# Designing a minibinder for a ribosomal protein acetyltransferase

A tryptophan sits in a loop of this target, offering a broad aromatic ring beside a set of beta strands. The protein is the [ribosomal protein bS18]-alanine N-acetyltransferase from Rhodobacterales, and its intended partner is a 70-residue minibinder.

Target sequence: MTPEALAALTHRAYRHLTPWSAAQFSQSLSNPHSLLATTEHAFVLGQIIVDEAEILALATDPDRQRTGEASRALTAFHTQAAARGATRVFLEVAAANDAARAFYSGQGYTRVGLRRAYYPRPDGTRDDAVIMSRSLP

Starting binder: MTIMPPPGGYTLVARVVDPDGNESTRLVRVPDEEEVEAVEEAADADGNLALAAAGITFEDVEVTSIRIVR

The two are predicted to dock like this:
């Protein structure tokens, strides 16, 4: 999946946040630590630093939700991250994003921290980020 | 469904120890270069101050060191 395709999918999927541009995806993918896992209609972009992985972006085509695409992309990400030596995955998700939090809890993630006022919202308020983690494999 | 940090940031790499003495690493995105400078200044004094400067709390671990990675 090209940086342009990632940006297009993210733009369609992110209704309340400014998505990364194609240039920003391209810059992230040029990082030698980066890892991109994809399905037909979903992606997980992250990076492996030392023995830990961080998920930077996850999106599913809004017209293809509830087909297991996000779960398959995340499973592929976990498998590839473990193959690169990662023993744990971290991510940040908006505290108000109940759907994403429920999804990650269902994937074995638990809350391990909080980041205050991390996500700007279009209405000028800010949302906390919940820091979640799981072990690999 | 989506997650994504603000673009153009850095990764804060924290070494931590749990109550059982096990060491591990925590990764958190630091999205703004100005925030990176504040975190680095606080980290020179204390890793917990560095996390506080970024508004971050990790549960059930003690921070032993902090560094920034691009």
């Amino acid at each position: 999946m090209t940086p342009e395709a990632l940006a297009a999918l993210t733009h369609r999927a992110y209704r309340h946040l400014t998505p990364w541009s194609a240039a920003q995806f391209s810059q992230s993918l040029s990082n030698p630590h980066s890892l991109l896992a994809t399905t037909e209609h979903a992606f997980v972009l992250g990076q492996i630093i030392v023995d830990e992985a961080e998920i930077l972006a996850l999106a599913t085509d809004p017209d293809r939700q509830r087909t297991g695409e996000a779960s398959r992309a995340l499973t592929a990400f976990h498998t590839q991250a473990a193959a690169r030596g990662a023993t744990r995955v971290f991510l940040e998700v908006a505290a108000a994003n109940d759907a994403a939090r429920a999804f990650y809890s269902g994937q074995g993630y638990t809350r391990v921290g909080l980041r205050r006022a991390y996500y700007p919202r279009p209405d000028g308020t800010r949302d906390d980020a919940v820091i979640m983690s799981r072990s690999l494999p | 469904m989506t997650i994504m940090p603000p673009p153009g940031g850095y990764t804060l790499v924290a070494r931590v120890v749990d109550p059982d003495g096990n060491e591990s690493t925590r990764l958190v995105r630091v999205p703004d270069e100005e925030e990176v400078e504040a975190v680095e200044e606080a980290a020179d004094a204390d890793g917990n101050l560095a996390l506080a400067a970024a508004g971050i709390t990790f549960e059930d671990v003690e921070v032993t060191s902090i560094r920034i990675v691009r």

Every structure here, and every gain, loss or tie, is computed rather than measured. Each trial makes replacements in the template, the best binder so far, and is compared with it.

## 1. What do P5S, T57E and E59D do?

Result: The variant outperforms the starting design in silico and becomes the template. The start has no reliable placement on the target. Now binder Ser5 pairs backbones with target Leu56 and adds a side-chain hydrogen bond to that backbone, neither of which proline can donate. Binder Glu57 and Asp59 pair backbones with target Leu114 and Val112, and Asp59 forms a salt bridge with target Arg111. Any of the three could be responsible.

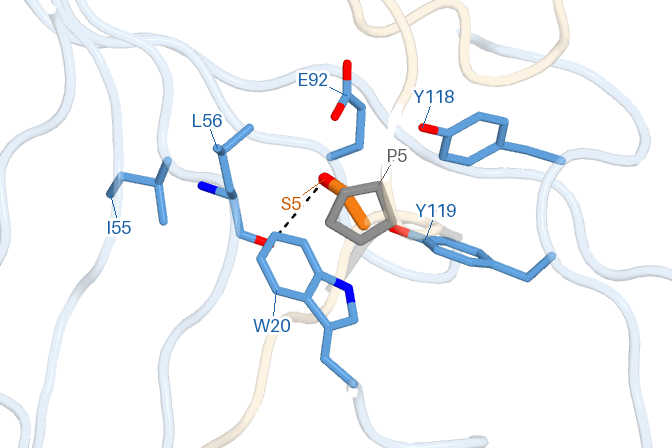
P5S near target Trp20 and Leu56, with the old side chain gray, the new one orange and target residues blue. The close-ups each come from a single predicted structure, whose polar contacts are dashed; the text goes by what most predictions agree on, which may be fewer bonds.

## 2. How does M4Y fare?

Result: Predicted binding is essentially unchanged, and the template stays. In the binder's first strand, Met4 rests against target Thr10, Tyr14, Pro19 and Trp20. Tyrosine keeps Tyr14 and reaches target Leu17 and Tyr119 instead, apparently an even trade.

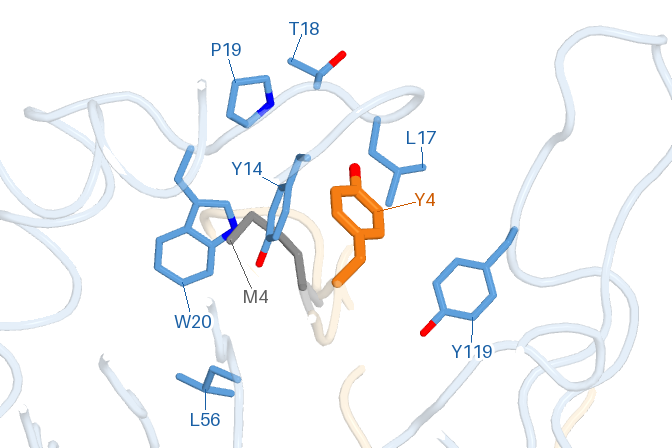
M4Y with target Tyr14, Leu17, Trp20 and Tyr119.

## 3. What happens with T2N, P31D and A54P?

Result: Predicted affinity increases, and all three are carried forward. Binder Thr2 only leans on target Ala13 and Tyr14, whereas the amide of Asn2 hydrogen-bonds to the backbones of target Ala13 and Thr60. In the binder's loops, Asp31 loosens the contact with target Tyr118, and Pro54 gives up a backbone hydrogen bond to target Arg115. Asn2 is the likeliest contributor, though it is not isolated here.

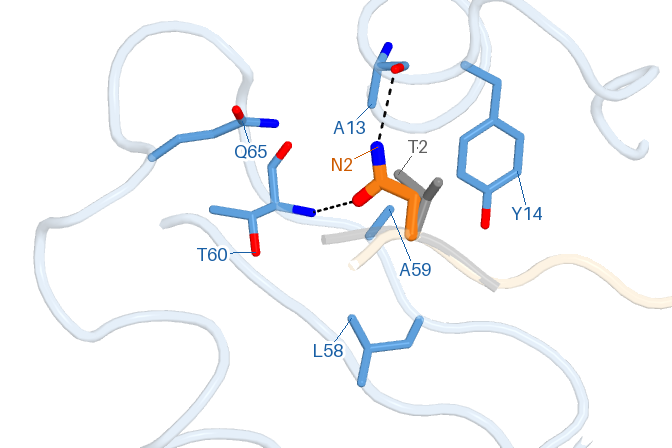
T2N with target Ala13, Tyr14, Ala59 and Thr60.

## 4. What about M4E, S5A and D59E?

Result: The variant ranks far worse, with no dependable binding mode. Binder Glu4 brings charge to a position surrounded by target aromatics, Ala5 lacks the hydroxyl that bonds to target Leu56, and Glu59 lengthens the side chain bridging to target Arg111. Each is a plausible cause.

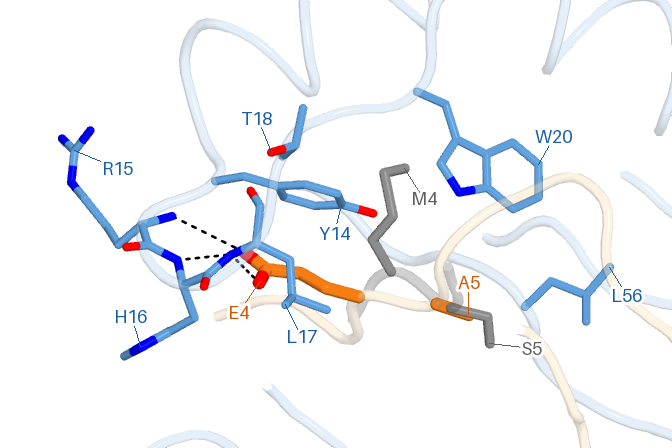
M4E and S5A near target Tyr14, Trp20 and Leu56.

## 5. How do E35Q, G55Y and R67K compare?

Result: These replacements are predicted to impair binding. In the binder's first helix, Gln35 turns a salt bridge with target Arg115 into a neutral hydrogen bond. Binder Tyr55 keeps the backbone pairing with target Arg116 and adds packing, while Lys67 loses a marginal contact with target Val50. The lost charge pair may outweigh the added packing.

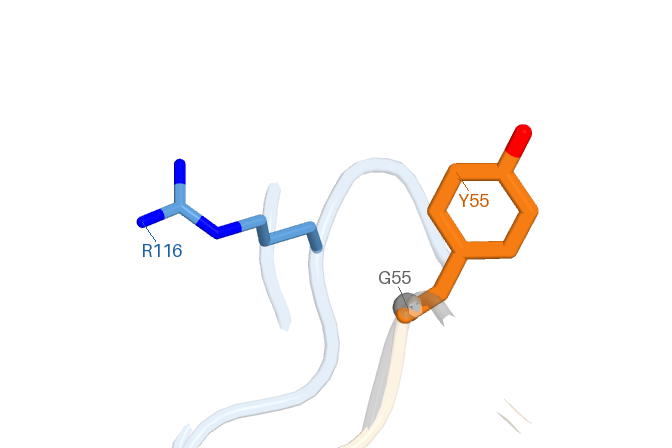
G55Y beside target Arg116.

## 6. What does M4Y do in the current template?

Result: This time it underperforms by a wide margin in silico. Binder Tyr4 keeps target Tyr14 and Trp20 and hydrogen-bonds to the backbone of target Thr18, but leaves target Thr10, Pro19 and Phe25. Farther away, binder Arg29 loses its salt bridge with target Glu54. Given the earlier tie, the ring's effect seems to depend on the surrounding design.

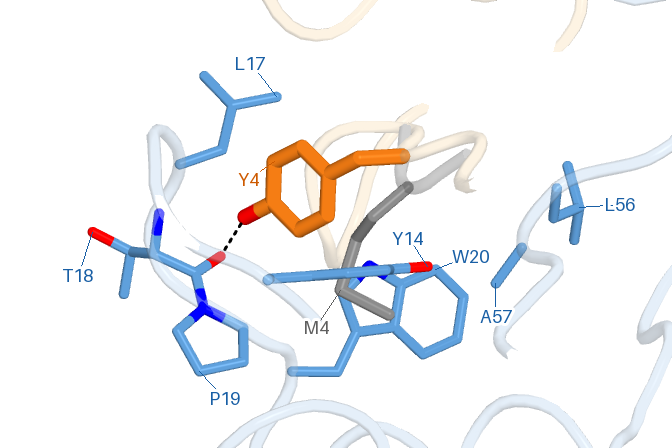
M4Y with target Tyr14, Leu17, Thr18 and Trp20.

## 7. What follows from E35D, I56T and V69T?

Result: Predicted affinity decreases sharply, and the model no longer settles on a complex. Binder Asp35 has less reach toward target Arg115 than glutamate does. The threonines put hydroxyls into binder strands where Ile56 lay against target Arg115 and Val69 against target Ile49. Either reach or nonpolar packing could be the problem.

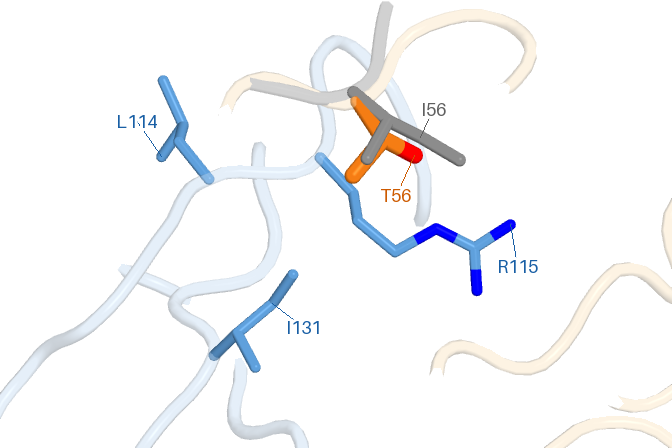
I56T near target Leu114, Arg115 and Ile131.

## 8. How does the binder respond to P6E, R29M and F58Y?

Result: Predicted binding is greatly reduced, and the placement becomes uncertain. In the template, binder Arg29 forms a salt bridge with target Glu54, which methionine cannot do. The other replacements add polarity where binder Pro6 meets target Tyr118 and binder Phe58 meets target Ile131. Their shares of the loss cannot be separated.

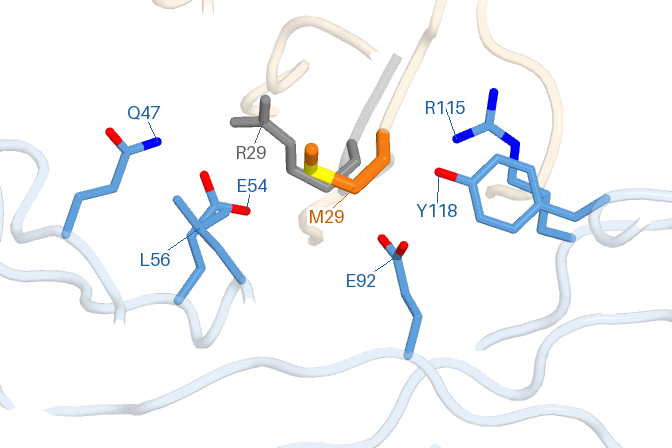
R29M, with the variant laid onto the earlier design's pose, near target Glu54, Leu56 and Glu92.

## 9. Where do I3P, R26I and D31P lead?

Result: The design ranks worse. Binder Pro3 retains the backbone bonds to target Tyr14 and Leu58 but loses isoleucine's contact with target Leu91, perhaps because its ring is too compact. Binder Ile26 touches target Phe90 as arginine did, and Pro31 regains packing with target Tyr118. No single cause is established.

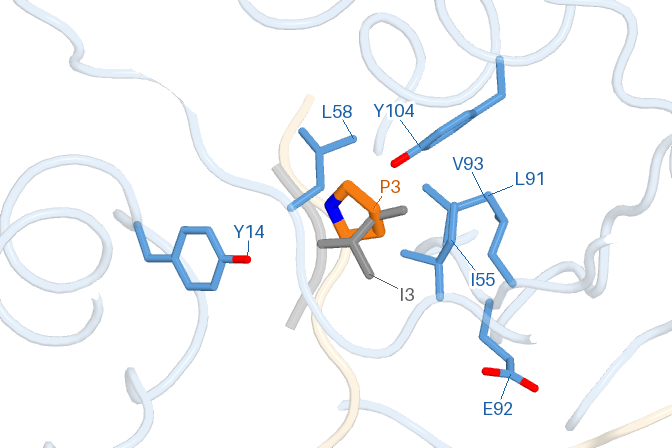
I3P with target Tyr14, Leu58, Leu91 and Tyr104.

## 10. What is the effect of I3P, M4E and T25I?

Result: The variant underperforms heavily in silico and has no convincing docked position. Neighboring binder residues Ile3 and Met4 both lose long nonpolar side chains, and Ile25 replaces a polar residue beside target Glu52. Both variants containing M4E fare badly, suggesting that the aromatic patch disfavors an acid, although M4E is never tested alone.

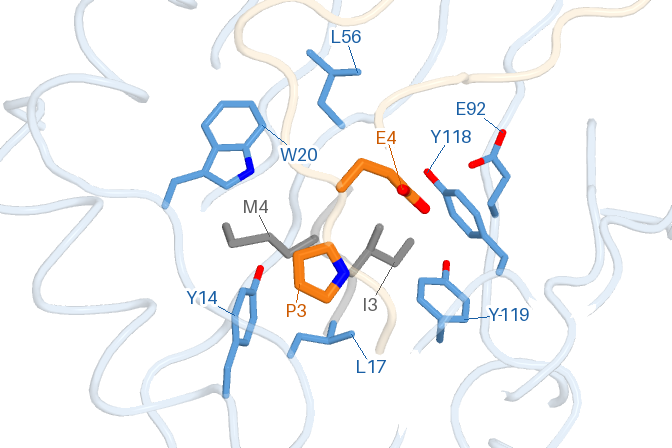
I3P and M4E, with the variant laid onto the earlier design's pose, near target Tyr14, Trp20 and Leu56.

## 11. How do M4Y, S24E and V30L work together?

Result: Predicted binding is improved, making this the new template. Binder Tyr4 lies against target Tyr14, Leu17 and Thr18 and hydrogen-bonds to the Thr18 backbone. Binder Ile3 gains contact with target Ile55 and Leu58, and binder Met1 with target Ala100.

M4Y alone ranks far worse in the same template, so its companions seem to matter. Yet binder Glu24 only grazes target Arg88, and Leu30 is as peripheral to target Arg115 as valine was. Their contacts do not explain the reversal.

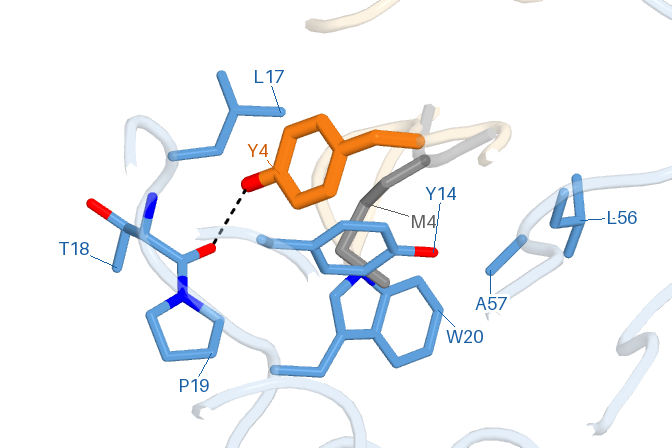
M4Y with target Tyr14, Leu17, Thr18 and Trp20.

## 12. What comes of M1N, N2M and R26H?

Result: Predicted affinity decreases. Binder Asn1 loses methionine's contacts with target Ala70 and Ala100, and Met2 cannot make asparagine's hydrogen bonds. Binder His26 removes a like-charge encounter with target Arg88 but also loses target Val112. Even a new salt bridge from binder Glu24 to target Arg88 apparently does not compensate.

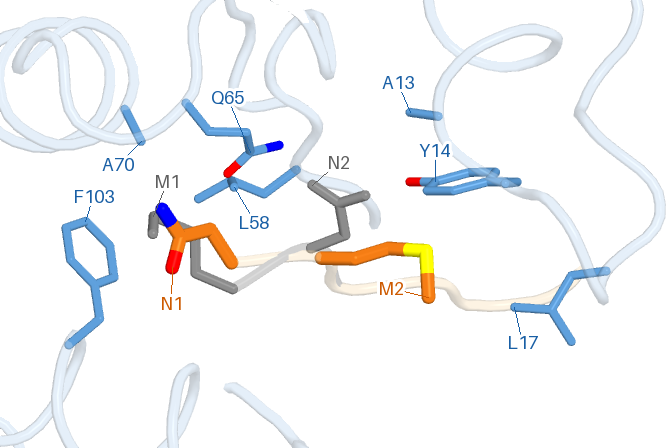
M1N and N2M near target Ala13, Tyr14, Ala70 and Phe103.

## 13. Does N48D change the ranking?

Result: The variant ranks about level, so the template is kept. Position 48 lies in the binder's second helix, where neither side chain makes lasting contact with the target. The added charge probably has little to act on.

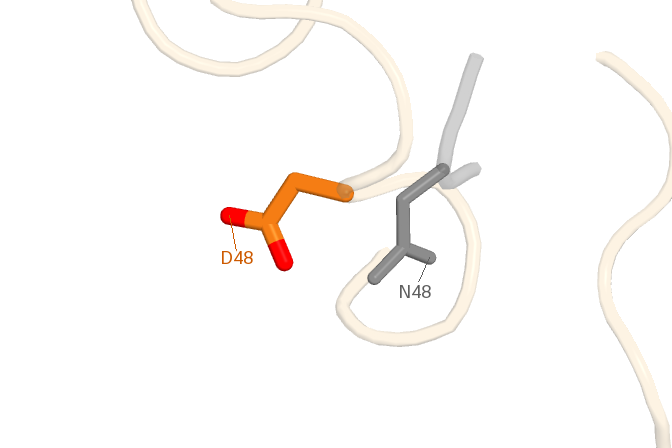
N48D, with no target residue close enough to be drawn.

## 14. What do E24Q, T25K and E35R do?

Result: The set is predicted to impair binding severely, leaving no trustworthy pose. Binder Arg35 would face target Arg115, exchanging attraction for repulsion. Binder Gln24 removes an acid near target Arg88, and Lys25 adds length and charge beside target Glu52. The charge reversal is a natural suspect, but is not isolated.

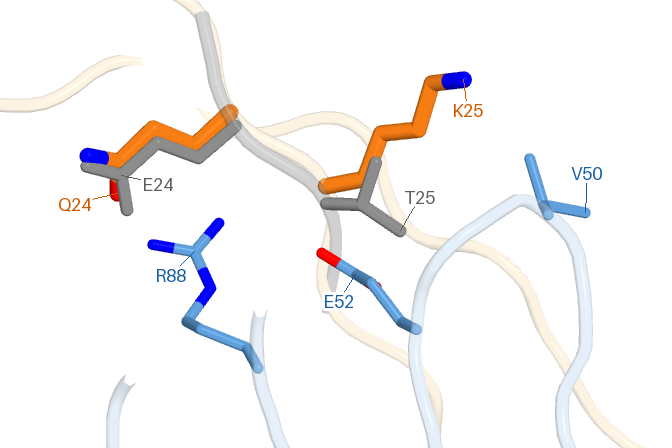
T25K and E24Q near target Val50, Glu52 and Arg88.

## 15. How does N2S fare?

Result: It underperforms in silico. Binder Ser2 still touches target Tyr14 but loses the hydrogen bonds to target Ala13 and Thr60, probably for lack of reach. Nearby, binder Met1 and Tyr4 lose their bonds to target Tyr104 and Thr18. This lone replacement suggests that asparagine helps position the whole N-terminus.

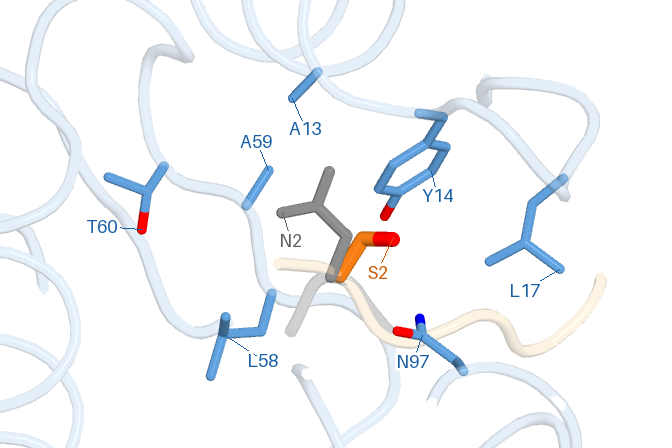
N2S with target Ala13, Tyr14, Ala59 and Thr60.

## 16. What happens with G47I?

Result: The variant ranks better and becomes the template. Neither residue holds a contact with the target from this spot in the binder's second helix. Replacing flexible glycine may steady the helix, and binder Arg26 no longer sits close to the like-charged target Arg88. Any benefit appears to be indirect.

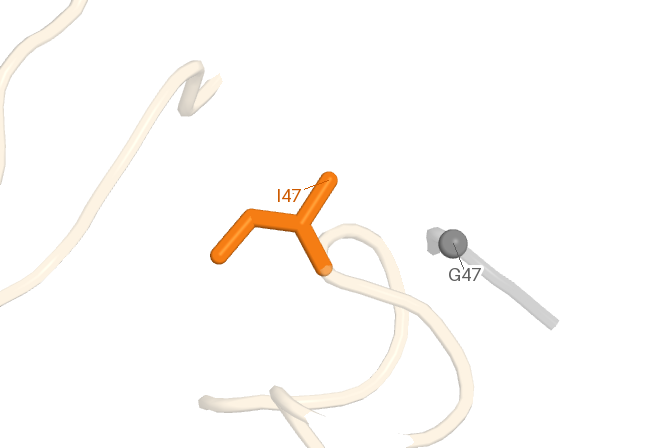
G47I, with the old binder laid onto the new pose and no target residue close enough to be drawn.

## 17. What about L27T?

Result: Predicted binding is strongly reduced. In the binder's third strand, Leu27 spans target Glu52, Glu54 and Phe90, while the shorter, more polar threonine loses Glu54. Binder Arg26 also returns to the vicinity of target Arg88. Leucine's bulk seems useful even beside acidic residues.

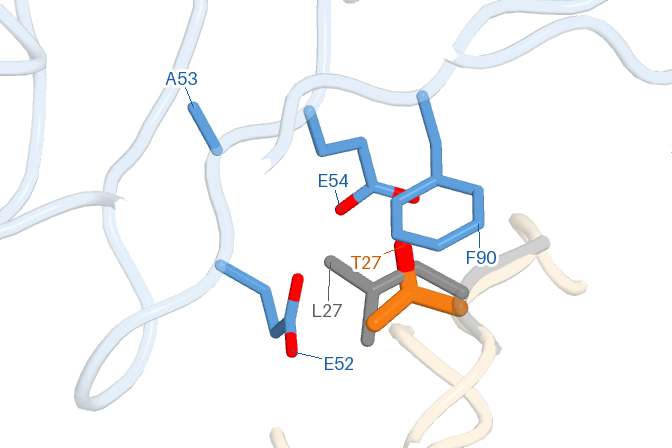
L27T with target Glu52, Glu54 and Phe90.

## What this target wants from a binder

The best design is the template from trial 16, which ranks far better than the start and has a confidently predicted interface. It carries T2N, M4Y, P5S, S24E, V30L, P31D, G47I, A54P, T57E and E59D.

Final binder: MNIYSPPGGYTLVARVVDPDGNEETRLVRLDDEEEVEAVEEAADADINLALAAPGIEFDDVEVTSIRIVR

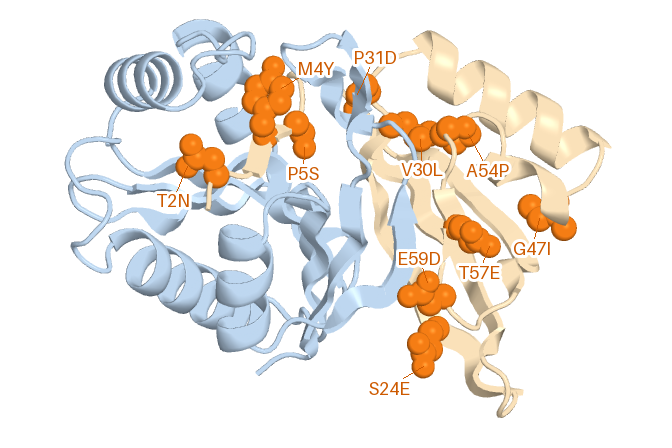
The final complex, with the target pale blue, the binder pale orange and side chains that differ from the start as orange spheres.

The predictions favor backbone pairing in two places: binder residues 3 and 5 with target Leu58 and Leu56, and binder residues 55, 57 and 59 with target Arg116, Leu114 and Val112. At the binder's N-terminus, they favor nonpolar Met1 and Ile3, the amide of Asn2 and the hydroxyl of Ser5. Binder position 4 takes methionine or, depending on context, tyrosine against target Tyr14.

Elsewhere, the favored design uses binder Leu27, Ile56, Phe58 and Val69 for nonpolar packing. Its charges complement the target's, with binder Arg29 facing target Glu54, binder Glu35 facing target Arg115 and binder Asp59 facing target Arg111. Away from the interface, isoleucine is preferred to glycine at binder position 47.

The clearest replacements to avoid are serine at binder position 2 and threonine at 27, each tested alone. On weaker evidence from combined replacements, the predictions also disfavor proline at 3, an acid at 4, added polarity at the packing positions and disruption of the salt bridges.